Scientist: The target is ribonuclease M5 from Bacillota, an enzyme that matures 5S ribosomal RNA.

Its sequence is: MDNDTNLRIIIVEGRTDKEKLRLVLDEPVEIICTNGTLSDERLEELLAYLEDKEAYLLVDADSSGAKLRKMFNREFPRIHHLYTQKMYREVAATPAEYLAQILAKAHFAVKDMPPPPV

The starting design, an 89-residue minibinder, is: QSLKTLGEIKAIADKYFTEDEKKNFAEYMENDYAAVIAAGDDEKESLKAQIAYVEDAIDFVNMMLDDEETAKKALAELNKRLAELKAQQ

In silico complex, binder last:
């Protein structure tokens, strides 16, 4: 009945982003990829699934990412936004040590990472 | 004056943002806010930090505000403040 319903959810745009998060996270997290466009049907299903979940959005700092953030603000305003640093506009391009900092600030358990280069 | 800029941006947020948008804004701007405070009395660094603060507020509006009419009004006020700051450079 109450299978892994307490897992936190991180929503990303693509599978590369998901695989990178797997390398950094040190706890079970459900990672959902939007994989481009969300049809009205897929969006409705996703929102219903998220209704009783704690969900986080980590997307690229570009026009497609902004569309996703605005859609979630409208349809699921409880969503938590995670932001890449400005020099790393794409999630996949963000070094693992910076992703770890982003996730740790949101209270996710993360693997030990070397400090960023000086 | 850095406190004037911080207050003006807060007033714009209070005027145009929903409560959820204000919460997201505070989180998004956290490091920019700290940089303005850290610049202190250094006039040149303070101005640079204030410009970055307003530029990032503009980025937030373009990225996060859903209502186009409200976003347009907020951007108009933010761009006016940005131009004023850049004129001081």
């Amino acid at each position: 009945m109450d299978n892994d319903t307490n897992l936190r959810i991180i929503i990303v745009e693509g599978r590369t982003d998901k695989e990178k998060l797997r390398l950094v996270l040190d706890e079970p997290v459900e990672i959902i990829c939007t994989n481009g466009t969300l049809s009205d049907e897929r969006l409705e299903e996703l929102l219903a699934y998220l209704e009783d979940k704690e969900a986080y959005l980590l997307v690229d700092a570009d026009s497609s990412g902004a569309k996703l953030r605005k859609m979630f603000n409208r349809e699921f305003p409880r969503i938590h936004h995670l932001y890449t640093q400005k020099m790393y506009r794409e999630v996949a391009a963000t070094p693992a040590e910076y992703l770890a900092q982003i996730l740790a600030k949101a209270h996710f358990a993360v693997k030990d990472m070397p400090p960023p280069p000086v | 004056q850095s406190l004037k800029t911080l207050g003006e941006i807060k007033a714009i947020a209070d005027k145009y943002f929903t409560e959820d948008e204000k919460k997201n804004f505070a989180e998004y701007m956290e490091n920019d806010y700290a940089a303005v405070i850290a610049a202190g009395d250094d006039e040149k660094e303070s101005l640079k930090a204030q410009i970055a603060y307003v530029e990032d507020a503009i980025d937030f509006v373009n990225m996060m505000l859903d209502d186009e009419e409200t976003a347009k009004k907020a951007l108009a006020e933010l761009n006016k403040r940005l131009a004023e700051l850049k004129a001081q450079q």

Where does it sit?

Colleague: On a largely basic surface of the target: A66, R69, K70, N73, R74 and K105 in helices, H81 in a strand, and P77, Y83 and K86 in loops. Every structure and binding outcome here is computed, not measured.

Scientist: The starting design is our first baseline. Y28, in binder helix 2, rests against target Y83. Would Y28A strengthen the grip?

Colleague: No, the predicted grip is far weaker, with no reliable pose. Alanine probably cannot fill the space the ring leaves beside Y83.

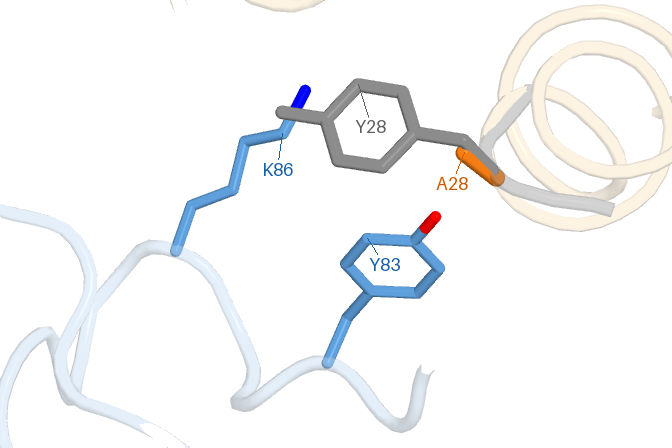
Y28A overlaid on the baseline pose near target Y83 and K86, with the old side chain gray, the new one orange and target residues blue. Each close-up shows one of several predicted models, with close polar atoms joined by dashes; a bond that most other predictions lack is treated as absent in the text.

Scientist: M63, in binder helix 3, nestles against target A66, R69 and Y83, while the binder's loop residue D66 forms a salt bridge with target R74. Should I expect M63V with D66P to boost binding?

Colleague: No, expect a steep decline and an uncertain placement. Valine shortens the reach, and proline removes the charge and constrains the backbone. Either could be responsible.

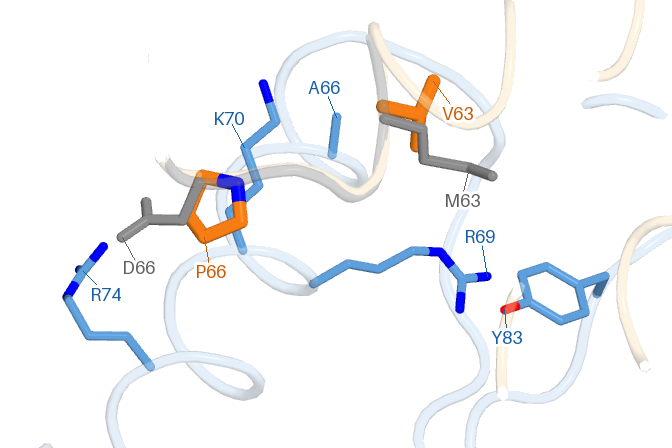
M63V and D66P on the baseline pose, with target A66, R69, K70, R74 and Y83.

Scientist: N31, in binder helix 2, has no lasting target contact. Would N31E be a step backward?

Colleague: Yes, predicted binding worsens greatly against this baseline, and no clear pose emerges. The contacts don't explain why.

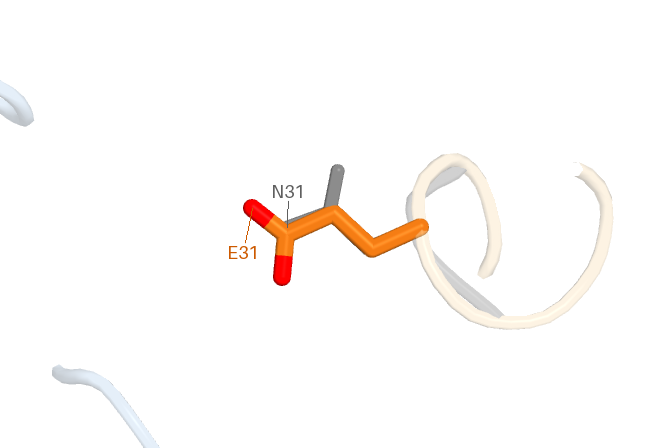
N31E on the baseline pose, with no target residue close enough to draw.

Scientist: M64, in binder helix 3, lies against target R69 and H81 and has a backbone hydrogen bond with N73. Judge the M64Y variant: does binding drop?

Colleague: Yes, it drops sharply in the prediction, leaving the pose unresolved. A rigid ring may not fit where flexible methionine does.

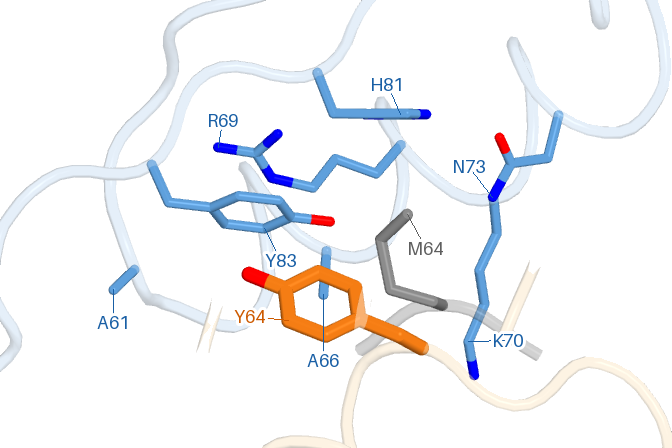
M64Y among target residues including R69, N73 and H81.

Scientist: D66L replaces the binder's acid paired with target R74. Does this variant retain less affinity than the baseline?

Colleague: Yes, it is predicted to retain far less, with no dependable pose. Leucine is similar in shape but uncharged, suggesting that this loop position needs its negative charge.

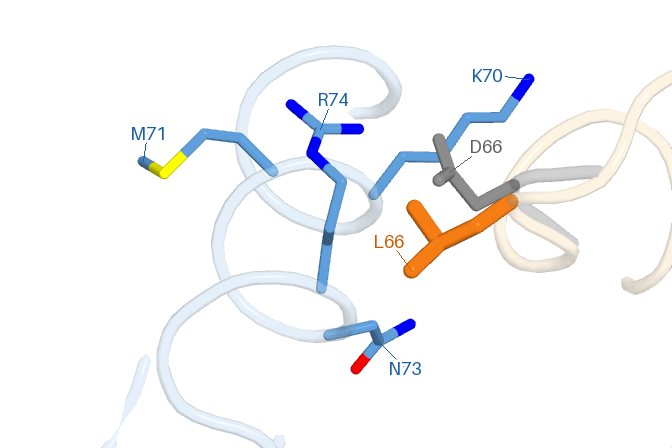
D66L on the baseline pose, with target K70, M71, N73 and R74.

Scientist: E30, in binder helix 2, forms a salt bridge with target K105, and binder loop residue L65 grazes target K70. Would E30D with L65D hurt how the binder sticks?

Colleague: Yes, it's predicted to hurt badly, and the placement becomes unclear. The shorter acid may miss K105, or losing leucine may unsettle the loop.

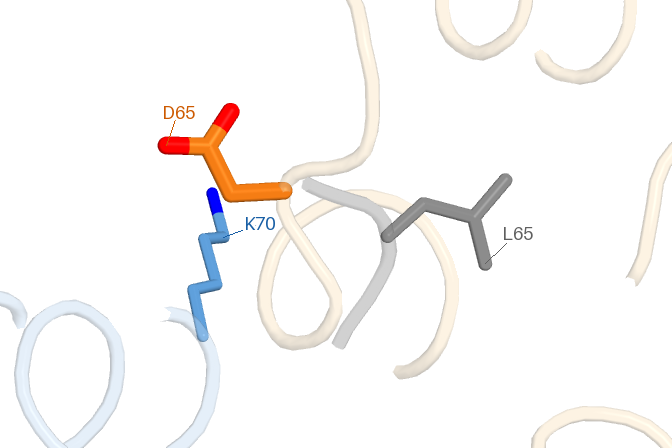
L65D on the baseline pose, beside target K70.

Scientist: D56, in binder helix 3, leans on target K86 and pairs with its charge. Would D56S strengthen the grip, together with N31D at the binder's noncontacting position 31?

Colleague: No, the modelled grip weakens greatly, without a trustworthy pose. Serine cannot form that salt bridge, but the fault could equally lie with N31D.

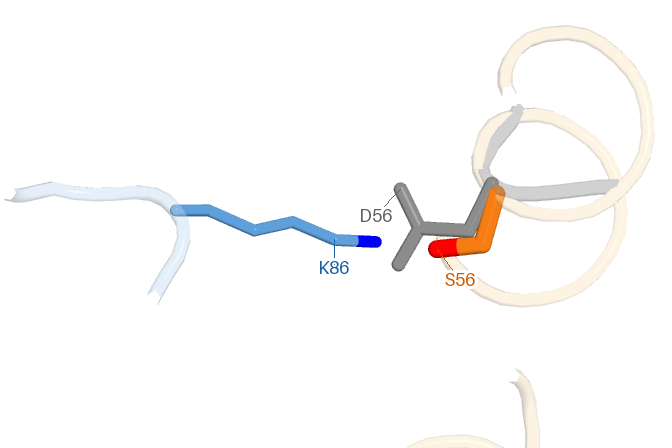
D56S on the baseline pose, beside target K86.

Scientist: D32, in binder helix 2, makes no consistent contact, whereas binder M63 meets target A66, R69 and Y83. Should I expect a boost from D32E with M63L?

Colleague: No, expect a large decline and no settled pose. Leucine is hydrophobic too, but its branching may suit this spot poorly. D32E could also contribute.

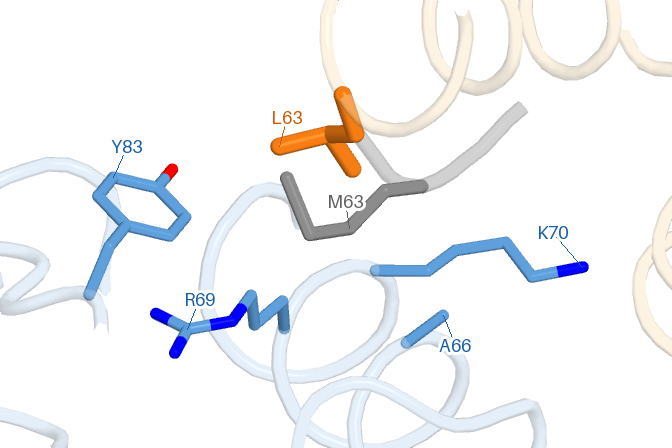
M63L with target A66, R69, K70 and Y83.

Scientist: E30A and D56E alter the binder's partners for target K105 and K86. Would they be a step backward?

Colleague: Yes, computed binding is much worse, and the pose is doubtful. D56E keeps its charge while E30A removes one, so the K105 bridge is a plausible, unproven cause.

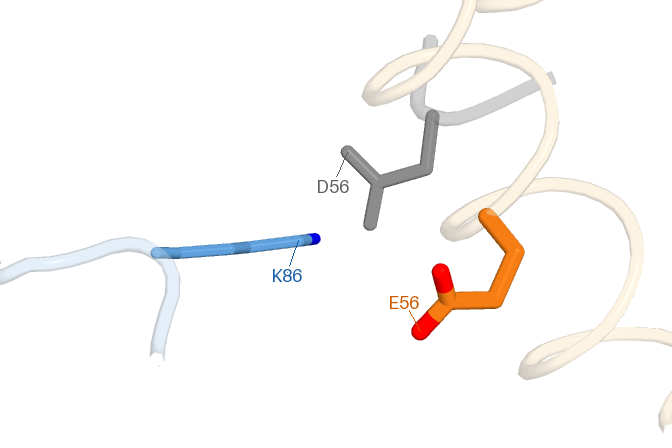
D56E beside target K86.

Scientist: Judge the variant with D32S, at a noncontacting binder position, and D56H, which replaces the acid paired with target K86. Does binding drop?

Colleague: No, predicted binding climbs, and this becomes the baseline. Neither new residue holds a steady target contact, so the bridge from position 56 appears dispensable. The contacts don't explain the gain, and neither replacement can take sole credit.

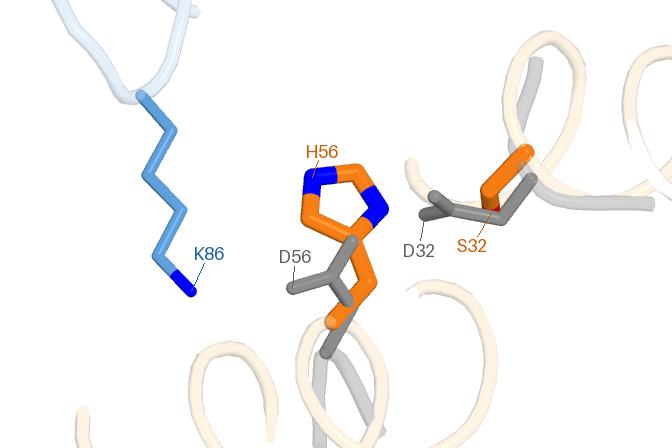
D56H and D32S, with target K86.

Scientist: Binder E30 still pairs with target K105, and E55, in binder helix 3, brushes target K86. Does the E30K and E55R variant retain less affinity than the new baseline?

Colleague: Yes, far less is predicted, with no convincing pose. Both replacements put positive charge near target lysines, so repulsion is a likely reason.

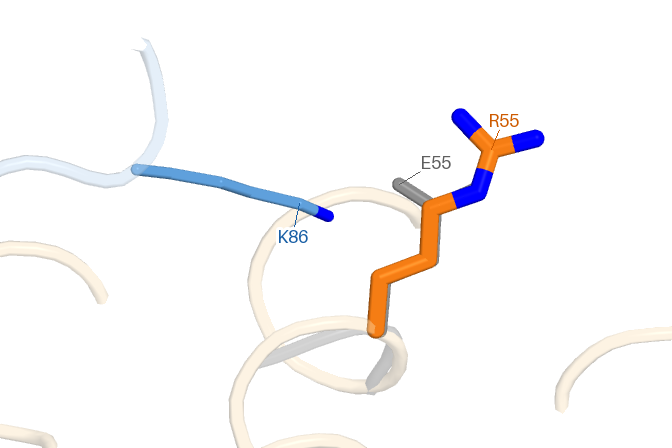
E55R on the baseline pose, beside target K86.

Scientist: D20, in binder helix 2, just reaches target P77, and binder H56 has no regular partner. Would D20N with H56A hurt binding?

Colleague: No, it's actually predicted to help, and both join the baseline. Binder N20 lightly touches target N73 and P77, while binder A56 has no stable contact. Alanine may favor the helix, though the two effects aren't separated.

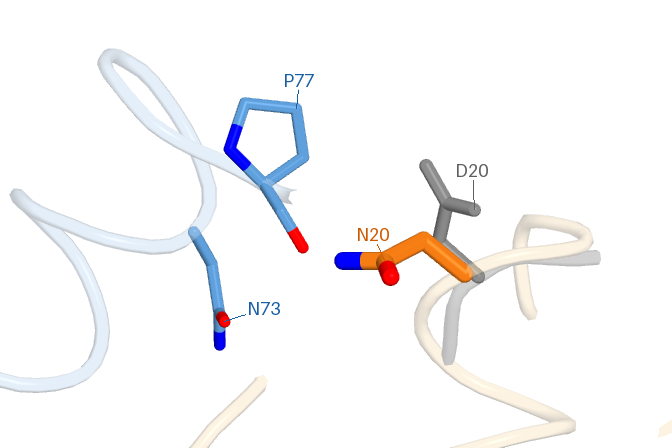
D20N with target N73 and P77.

Scientist: In this baseline, D59 in binder helix 3 forms a salt bridge with target K86. Would D59W strengthen the grip?

Colleague: No, it greatly weakens the predicted grip. Tryptophan only skims target A61, probably a poor exchange for the charge pair.

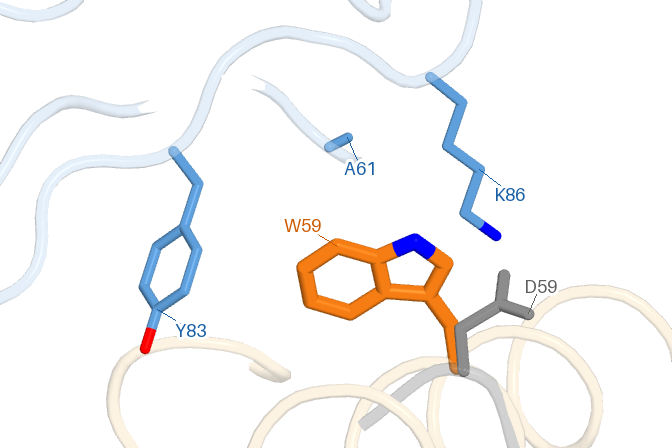
D59W with target A61, Y83 and K86.

Scientist: Binder N31 still lacks a steady contact. Should I expect N31E to boost binding on this baseline?

Colleague: Yes, a boost is predicted, and the replacement is kept. Binder E31 has no lasting partner either, and binder M63 loses its contact with target A66. Added negative charge may suit the basic surface, but the same replacement fares badly in the starting design, so any benefit seems to depend on the surrounding sequence.

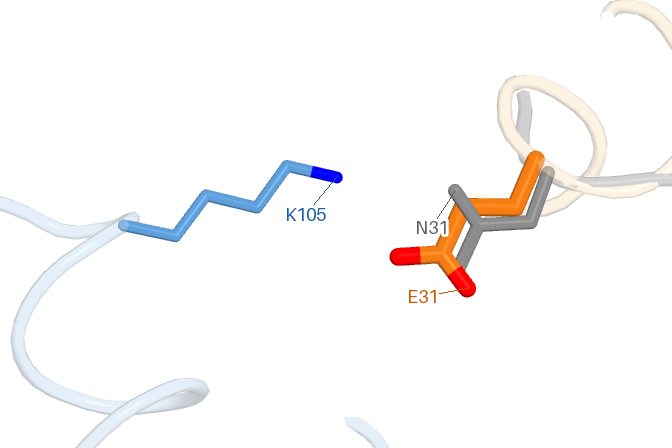
N31E with target K105.

Scientist: Binder E30 and D59 pair with target K105 and K86, respectively. Would E30R with D59E be a step backward?

Colleague: Yes, modelled binding worsens. Binder R30 has no steady partner, and E59 pairs with target R89 instead. Binder E31 takes up target K105 and M63 regains target A66, which apparently doesn't make up for the original bridges.

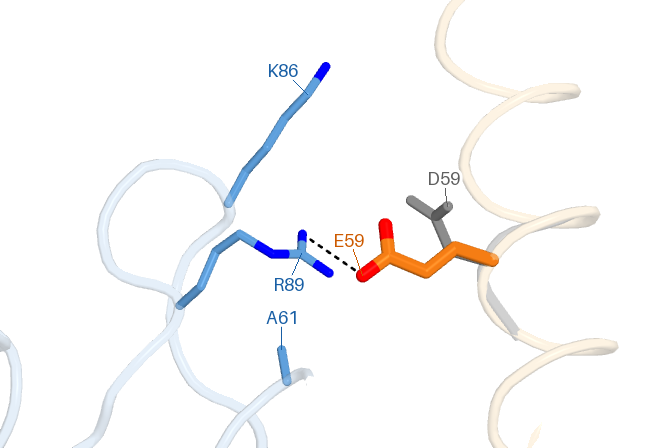
D59E with target A61, K86 and R89.

Scientist: The baseline's M63 rests on target R69 and Y83, and its M64 on target R69 and H81, with the backbone bond to N73. Judge M63A with M64Y: does binding drop?

Colleague: Yes, predicted binding falls steeply, and the binder has no clear placement. Alanine probably leaves a gap, though M64Y alone is already very damaging in the starting design.

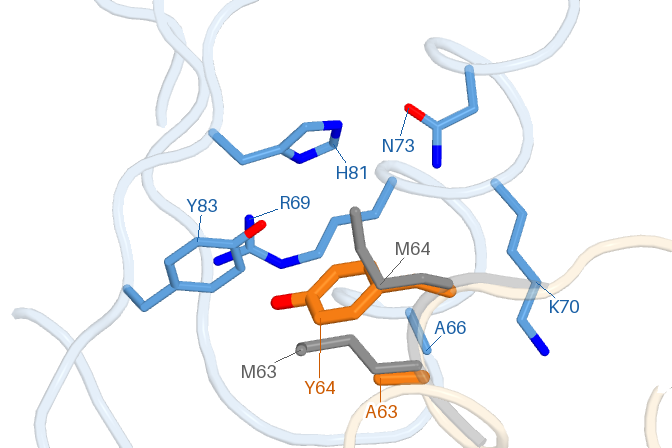
M63A and M64Y on the baseline pose, with target residues including R69, N73, H81 and Y83.

Scientist: Which variant ranks best overall?

Colleague: The one carrying D20N, N31E, D32S and D56A relative to the start. Its predicted binding is far better than the starting design's, and its interface is modelled with confidence.

Its sequence is: QSLKTLGEIKAIADKYFTENEKKNFAEYMEESYAAVIAAGDDEKESLKAQIAYVEAAIDFVNMMLDDEETAKKALAELNKRLAELKAQQ

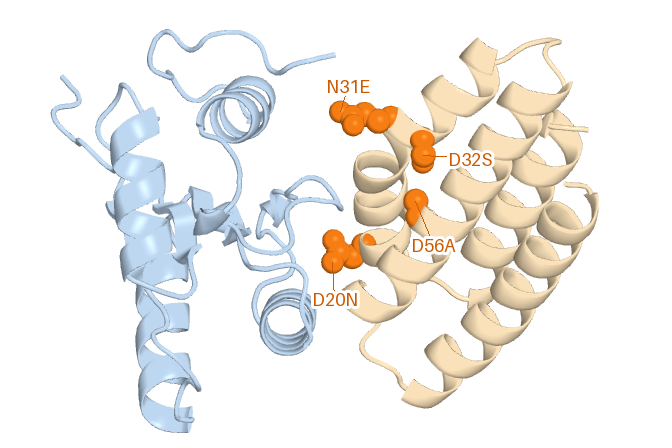
The whole final complex, with the target pale blue, the binder pale orange and side chains that differ from the start as orange spheres.

Scientist: So what does this target want from a binder?

Colleague: The predictions favor an aromatic ring at binder position 28 against target Y83, and flexible methionines at 63 and 64 against target R69, Y83 and H81. Backbone hydrogen bonds link binder N62 to target K70 and binder M64 to target N73. Around these, they favor acids: binder E30, D59 and D66 pair with target K105, K86 and R74, respectively, and D66 also rests against target K70. The evidence for positions 30 and 63 comes only from paired replacements.

They disfavor trimming the ring, swapping the methionines for small, branched or bulky side chains, and removing or reversing those charges. The gains come at binder positions 20, 31, 32 and 56, which end up touching the target little or not at all, so the predictions favor keeping the central contacts and varying their surroundings.